Designing a minibinder against a HIT domain-containing protein

Target, a HIT domain-containing protein: MTLFSKIVAGEIPSYRCAENEEFYAFLDISPLSQGHTLVIPKREEDYFFDLTDEELSRMMVFTKRVARAIKTAFPCLKVGMAVLGLEVNHAHIHLVPMKTEGDMDFRKEKLQLSAEEMQQTAHKILTTFEAEK

Starting binder: MFAQLEAQVDALIEYSRKAIREYYRAKRALRSGGGSRAELRREVEDFEQLFREFLHYMERYLRQAKADGDTEMTARIAAEIDQLRAALRD

In silico complex, binder last:
Amino acid sequence: MTLFSKIVAGEIPSYRCAENEEFYAFLDISPLSQGHTLVIPKREEDYFFDLTDEELSRMMVFTKRVARAIKTAFPCLKVGMAVLGLEVNHAHIHLVPMKTEGDMDFRKEKLQLSAEEMQQTAHKILTTFEAEK
Amino acid sequence: MFAQLEAQVDALIEYSRKAIREYYRAKRALRSGGGSRAELRREVEDFEQLFREFLHYMERYLRQAKADGDTEMTARIAAEIDQLRAALRD
């Protein structure tokens, strides 16, 4: 049982950005930049590369749609993507709005956004995601 | 403004406290020789990993509460961090 499984179940609230039957996207609470989003499978799996080929394919299509929503909602040059996974034992993809490569430096000091800013950020991504096909 | 953060922190603290209680139950069972030792050791290790995940999230919520100027929430989160760290030392 992982902390992200509790978030998917709704037992721990999150700043939801997107969702379908298999995948869930929500804001990282310590973002590298505004709009920093995590994409996770709802099925509990620790190691990202132990996901099946079919799951990875569907996950990547979902991730692309989330990244497009982020880029539309928050102007940036590109949305960066990374898989790390050492802090939480639930497979997840980081999507980070970038203006420079330094925006993807996971060792840097994180942004400190208020709860209101986080809620507004997630709402903007979600409404953009839902407006896309 | 603070209602969303409070709900998130309340849920995490409630779950943390429940997990700590079950952790100590499993540790007591190991010391007393109750049940399957292999299953109990795995359960204890799973809780220890979960506590490290809780600490990661609690530290993030602590920064959020400080940024919001919510001193009461800051104190609540700090107290739970202390409980989690104490459990990992035992």
């Amino acid at each position: 049982m992982t902390l992200f499984s509790k978030i998917v179940a709704g037992e721990i609230p999150s700043y939801r950005c997107a969702e379908n039957e298999e995948f869930y996207a929500f804001l990282d609470i310590s973002p590298l930049s505004q709009g920093h989003t995590l994409v996770i499978p709802k099925r509990e799996e620790d190691y990202f590369f132990d996901l099946t080929d079919e799951e990875l394919s569907r996950m990547m299509v979902f991730t692309k749609r989330v990244a497009r929503a982020i880029k539309t909602a928050f102007p940036c040059l590109k949305v960066g993507m990374a898989v790390l996974g050492l802090e939480v034992n639930h497979a997840h993809i980081h999507l980070v709005p970038m203006k420079t490569e330094g925006d993807m430096d996971f060792r840097k000091e994180k942004l400190q956004l208020s709860a209101e800013e986080m809620q507004q950020t997630a709402h903007k991504i979600l409404t953009t995601f839902e407006a896309e096909k | 403004m603070f209602a969303q953060l409070e709900a998130q922190v309340d849920a995490l603290i409630e779950y943390s406290r429940k997990a700590i209680r079950e952790y100590y139950r499993a540790k007591r069972a190991l010391r007393s020789g109750g049940g399957s030792r292999a299953e109990l050791r795995r359960e204890v290790e799973d809780f220890e990993q979960l506590f490290r995940e809780f600490l990661h999230y609690m530290e993030r919520y602590l920064r959020q509460a400080k940024a919001d100027g919510d001193t009461e929430m800051t104190a609540r989160i700090a107290a739970e961090i202390d409980q989690l760290r104490a459990a990992l030392r035992d």

All structures and outcomes described here are computed predictions, and none has been measured in an experiment.

1. What would you expect if L12->I were applied to the starting binder? Result: Expect roughly unchanged binding. In the binder's first helix, leucine rests against target I12. Isoleucine keeps that hydrophobic contact and also reaches target L3, but the extra contact brings no clear benefit. The starting binder remains the best design so far.

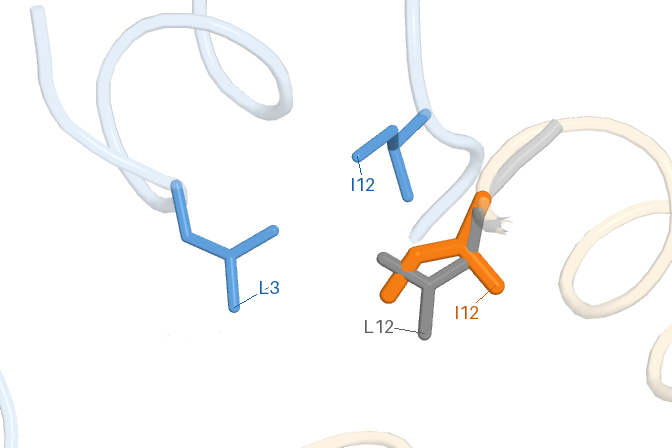
Binder L12->I beside target L3 and I12, with the old side chain in gray, the new one in orange and target residues in blue. Only one of the repeated predictions is pictured each time, with dashes for its possible hydrogen bonds; the text goes by what most predictions agree on, which may be fewer bonds.

2. Is Y61->F a help, a hindrance, or neither for binding? Result: Neither, by prediction. This residue in the binder's second helix lies against target I29 with or without its hydroxyl, which suggests that the ring is enough for the contact. The change is not kept.

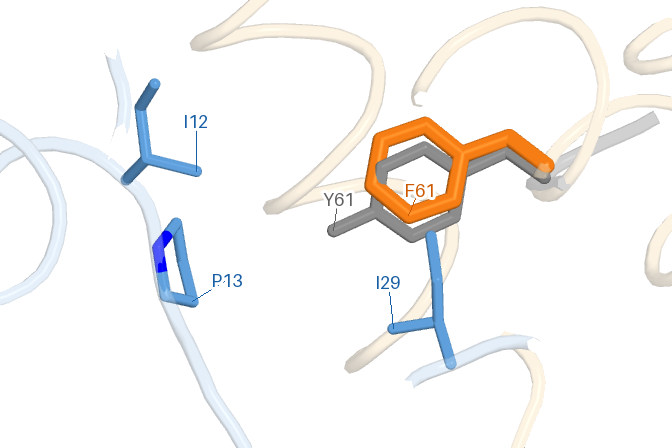
Binder Y61->F with target I12, P13 and I29.

3. Is F54->A likely to harm binding? Result: No, it is predicted to be neutral. Trimming this second-helix ring to a methyl group removes its contact with target L3, and binder E53 loses its hydrogen bond to that residue's backbone. Binder Y15 now touches target L3, which may compensate. The binder keeps F54.

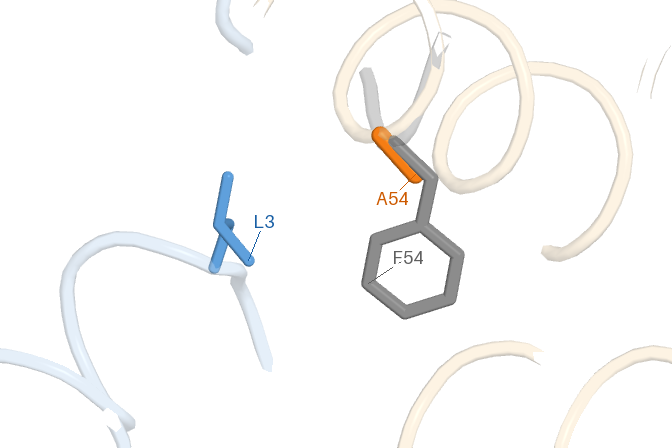
Binder F54->A with target L3.

4. Is the R60->M design worse at binding than the best design so far? Result: No, it is modelled as equivalent. The second-helix arginine touches target I29 and S30, hydrogen-bonds to S30 and sits near the like charge of target K110. Methionine still touches I29 and S30 but has neither the hydrogen bond nor the charge, so a loss and a gain may cancel. The change is set aside.

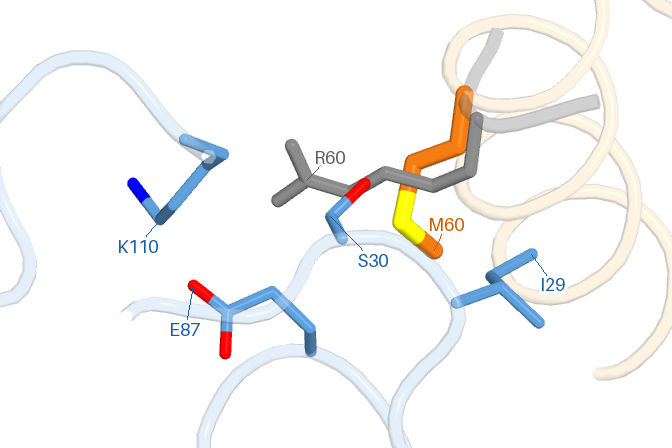
Binder R60->M with target I29, S30, E87 and K110.

5. Tighter or looser binding after F54->Q? Result: Looser, the prediction says. Phenylalanine leans on target L3, whereas the glutamine design cannot be placed reliably on the target. Since alanine is tolerated here, the likely trouble is a polar amide next to a hydrophobic surface, more than the loss of the ring. The binder retains F54.

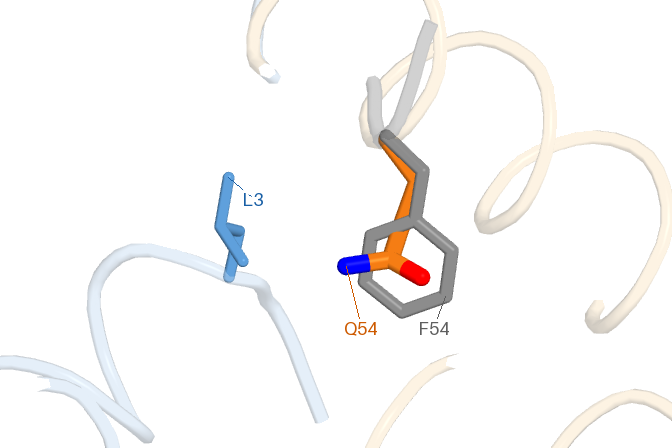
Binder F54->Q with target L3.

6. What would you expect from Y57->E? Result: Expect much weaker binding. From the second helix, tyrosine nestles among target L3, F4, I7 and I29. With glutamate, no dependable bound arrangement emerges. A shorter, charged side chain probably covers this hydrophobic patch poorly and is costly to remove from water. The change is dropped.

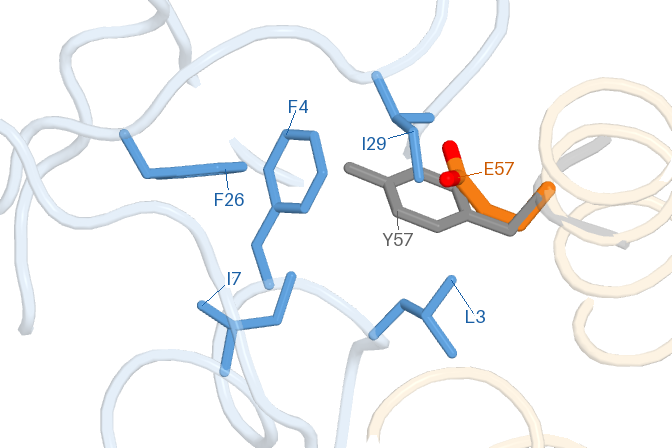
Binder Y57->E with target L3, F4, I7, F26 and I29.

7. What is your verdict on R60->I: a help, a hindrance, or neither? Result: A predicted help. Isoleucine stays against target I29 and S30, giving up the hydrogen bond to S30 and the charge near target K110. Methionine does the same without a gain, so removing the charge is not the whole explanation. Isoleucine's compact, branched shape may fit better. This becomes the best design so far.

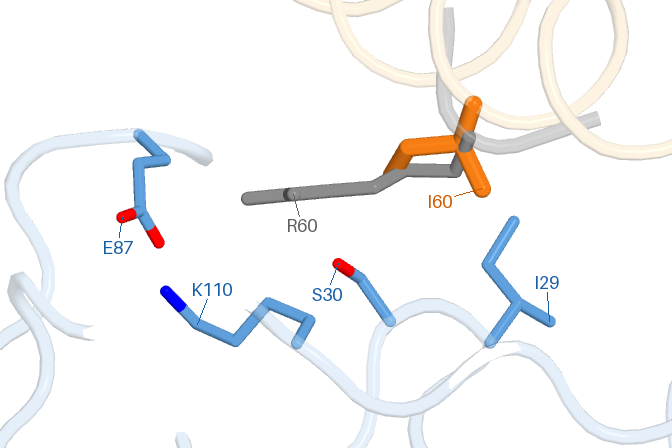
Binder R60->I with target I29, S30, E87 and K110.

8. Is E53->L + Y57->M likely to be harmful? Result: Yes, it is predicted to be very harmful. In the second helix, binder E53 hydrogen-bonds to the backbone of target L3 and N89, while binder Y57 covers target L3, F4 and I29. Leucine cannot form those bonds, methionine lacks the broad ring, and the design finds no convincing position on the target. Either change or both could be responsible, and neither is kept.

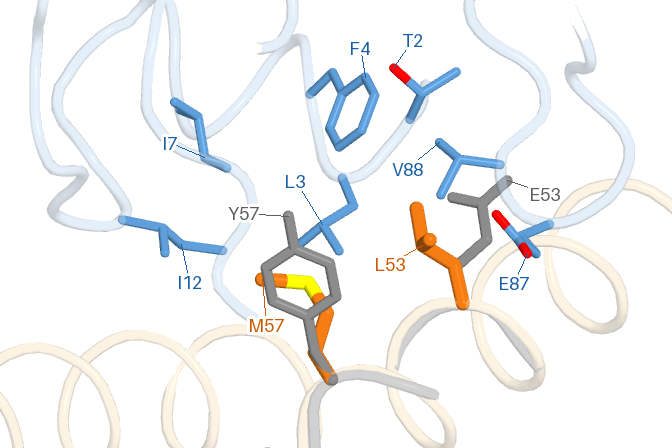
Binder E53->L + Y57->M, laid onto the earlier design's pose, with target T2, L3, F4, I7, I12, E87 and V88.

9. Does the A11->G design bind worse than the best design so far? Result: Yes, its computed binding is worse. The first-helix alanine rests on target I12, while glycine only grazes target E11 and P13. Binder Y15 also loses a hydrogen bond to target E11. Removing the methyl group probably costs packing, and glycine may loosen the helix. The change is discarded.

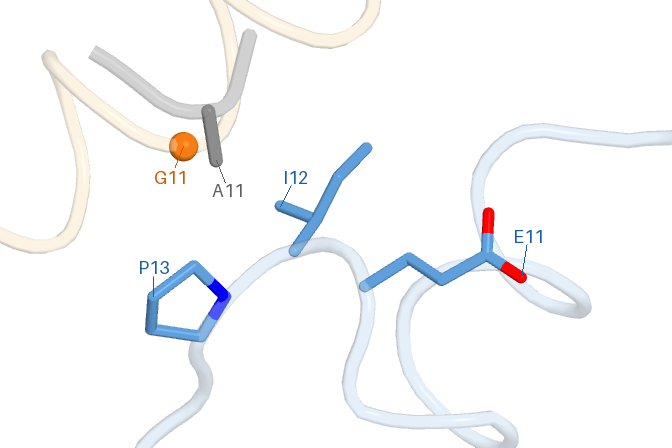
Binder A11->G with target E11, I12 and P13.

10. Tighter or looser binding after F47->Y? Result: Neither, really, in the prediction. Either ring at this second-helix position lies against target M1, and the added hydroxyl finds no hydrogen-bonding partner on the target. The binder keeps F47.

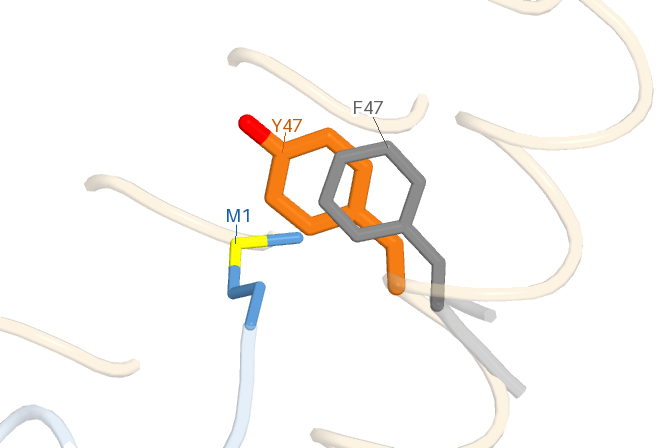
Binder F47->Y with target M1.

11. What would you expect if A11->L + Q64->K were applied? Result: Expect stronger binding. In the first helix, leucine meets target P13, where alanine meets target I12. In the second, lysine hydrogen-bonds to the backbone of target L113, replacing a glutamine that has no lasting contact at this stage. Elsewhere, binder Q8 gains a hydrogen bond to target Y15 and binder K18 a salt bridge to target E11, although other contacts go, including that of binder Y57 with target F4. The longer side chains may reach the target more easily, but the credit cannot be divided. Both changes are carried forward.

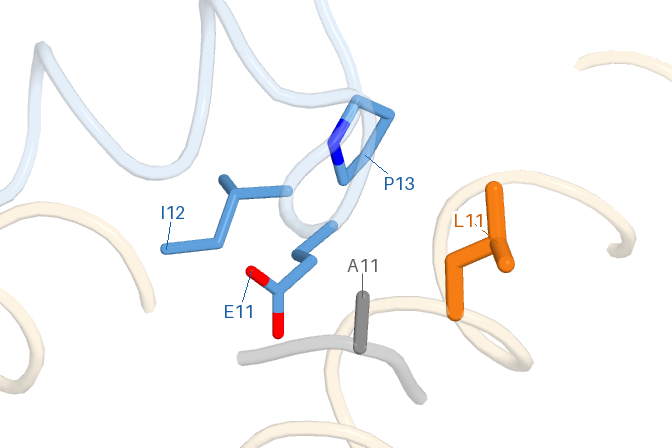
Binder A11->L with target E11, I12 and P13.

12. Would you call L12->F + L50->V a help, a hindrance, or neither? Result: A large predicted hindrance. Beforehand, binder L12 touches target P13, and binder L50, in the second helix, spans target M1, T2 and L3. Afterward, the complex is too uncertain to assign contacts. Phenylalanine may crowd its site, or the shorter valine may fall short of the target, but neither is tested alone. Both leucines stay.

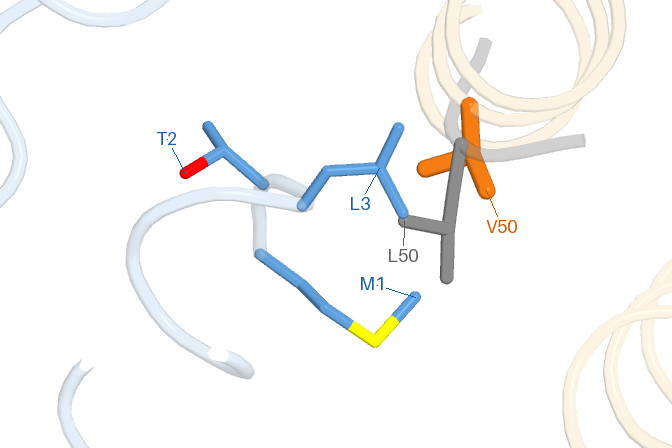
Binder L50->V with target M1, T2 and L3.

13. Is Y15->E in the binder likely to harm binding? Result: No, it is predicted to be beneficial. The first-helix tyrosine lies against target K6, E11 and I12. Glutamate still touches the latter two and forms a salt bridge with K6. It also brings a negative charge near target E11, whose salt bridge with binder K18 disappears. The new charge pairing plausibly outweighs these costs, perhaps aided by added contacts of binder F54 with target K6 and binder H56 with target E87. The change is kept.

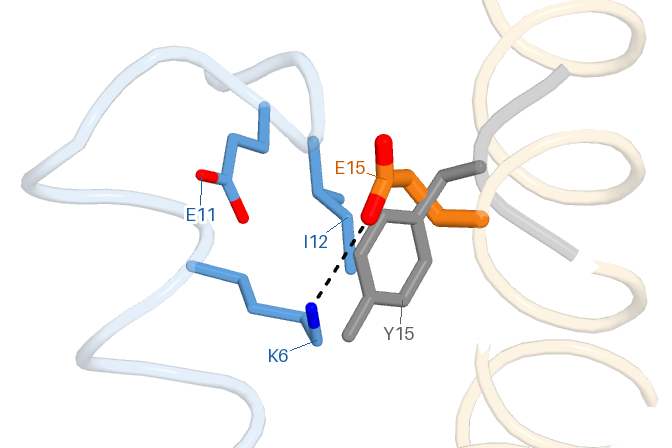
Binder Y15->E with target K6, E11 and I12.

14. Is the H56->Y design worse at binding than the best design so far? Result: No, it is modelled as better. The second-helix histidine touches target E87, and tyrosine extends that contact to V88 in the same target loop. Its larger ring probably covers more nonpolar surface. Although binder Q8 no longer rests against target Y15, this becomes the best design so far.

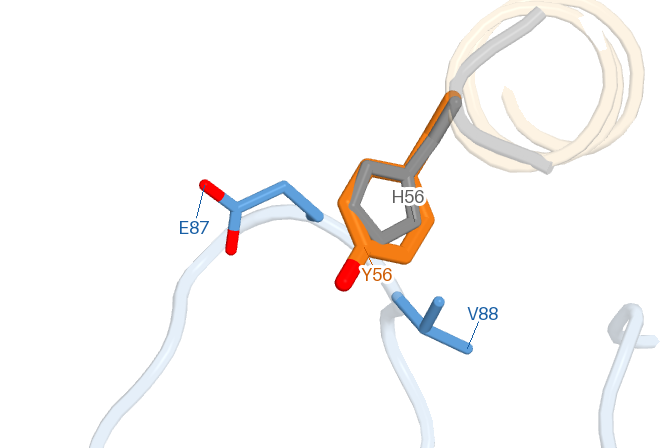
Binder H56->Y with target E87 and V88.

15. Tighter or looser binding after L12->I on this updated binder? Result: Neither, as computed. Leucine touches target I12, while isoleucine here has no consistent partner on the target. The swap is neutral whether it adds a contact, as in design 1, or loses one, suggesting that these particular contacts count for little. The binder keeps L12.

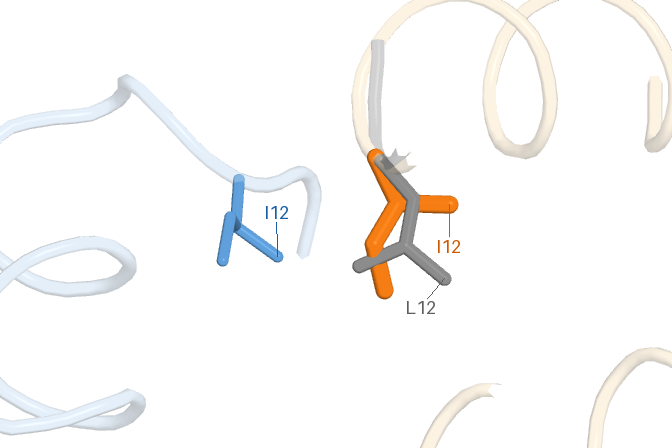
Binder L12->I with target I12.

16. What would you expect from L12->I + E53->S? Result: Expect about the same binding. Binder position 12 again loses its contact with target I12. Serine gives up glutamate's hydrogen bonds to the backbone of target L3 and N89, but bonds to the backbone of target E87 and touches target L3 and V88. Because L12->I alone is neutral, serine appears to be an adequate substitute, perhaps because it still bonds to the backbone. Neither change is carried forward.

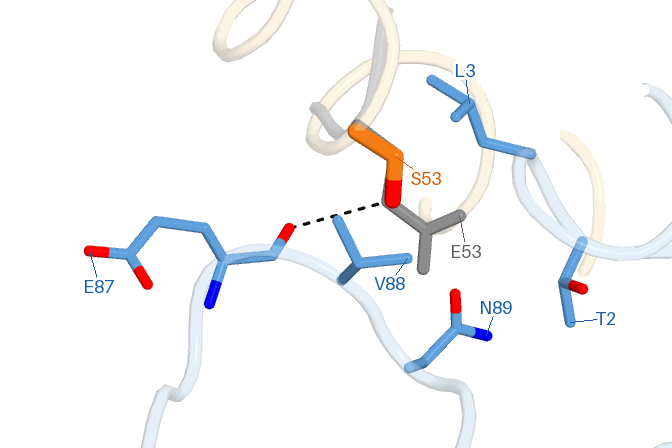
Binder E53->S with target T2, L3, E87, V88 and N89.

17. What is your verdict on E53->V + A67->V: a help, a hindrance, or neither? Result: A severe hindrance, by prediction. Valine cannot replace the hydrogen bonds from binder E53 to the backbone of target L3 and N89, and no trustworthy bound structure appears. Binder A67, further along the second helix, only brushes target Q112 beforehand. Together with designs 8 and 16, this points to a need for a polar group at position 53, though added bulk at 67 cannot be ruled out as the cause. Both changes are dropped.

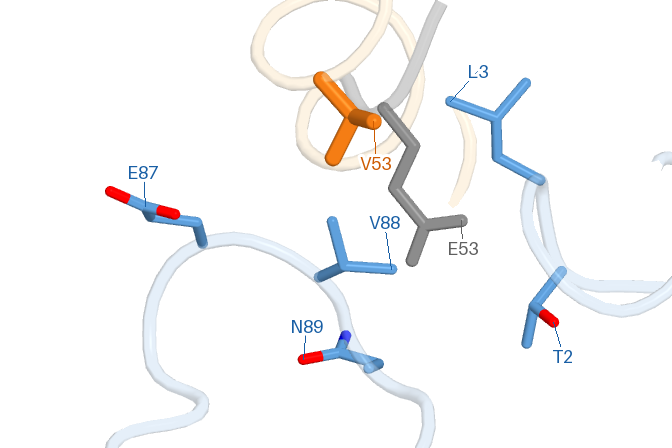
Binder E53->V with target T2, L3, E87, V88 and N89.

18. Is A75->R likely to be harmful to binding? Result: No, it is expected to be neutral. The position lies in the binder's third helix, where neither alanine nor arginine stays in touch with the target. That probably explains why the added size and charge matter so little. The change is not kept.

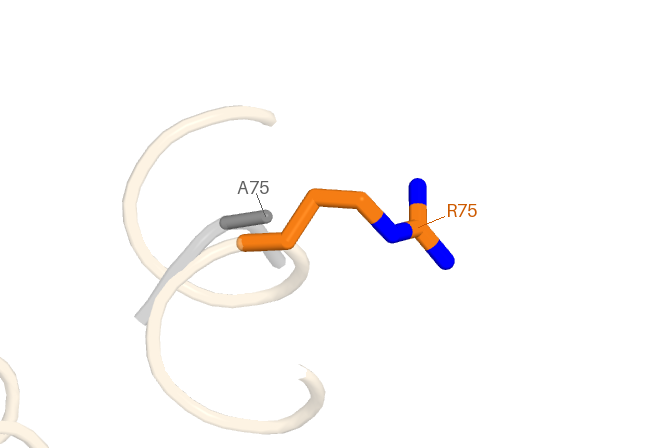
Binder A75->R, with no target residue close enough to be drawn.

The best design overall is design 14: MFAQLEAQVDLLIEESRKAIREYYRAKRALRSGGGSRAELRREVEDFEQLFREFLYYMEIYLRKAKADGDTEMTARIAAEIDQLRAALRD

It carries A11->L + Y15->E + H56->Y + R60->I + Q64->K. Its predicted binding is far better than that of the starting binder, and its interface is modelled with confidence.

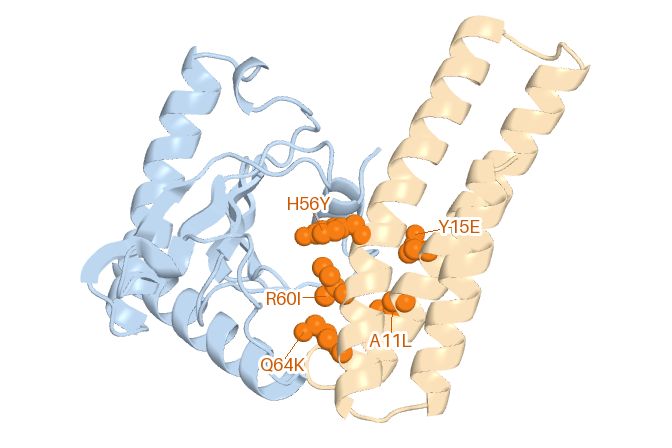
The final complex, with the target in pale blue, the binder in pale orange and the side chains that differ from the start as orange spheres.

The predictions favor a binder whose second helix covers the target's hydrophobic patch and the loops beside it. Binder Y57 lies over target L3, I7 and I29, F54 meets target L3, K6 and I12, and L50 meets target M1 and T2. Isoleucine is preferred to arginine or methionine at binder position 60, against target I29 and S30, and tyrosine to histidine at 56, against target E87 and V88. Binder position 53 appears to need a side chain that can hydrogen-bond to the target backbone, such as glutamate or serine. Phenylalanine and tyrosine serve about equally at 47 and 61.

On the first helix, the predictions favor glutamate at 15, paired with target K6. Leucine at 11, against target P13, is favored as a pair with lysine at 64, which in the final model bonds to the backbone of target I29 instead of L113.

The predictions argue against glutamate at binder position 57, glutamine at 54 and glycine at 11. They also caution against leucine or valine at 53, methionine at 57, phenylalanine at 12 and valine at 50 or 67, although the evidence against each of these comes only from paired changes.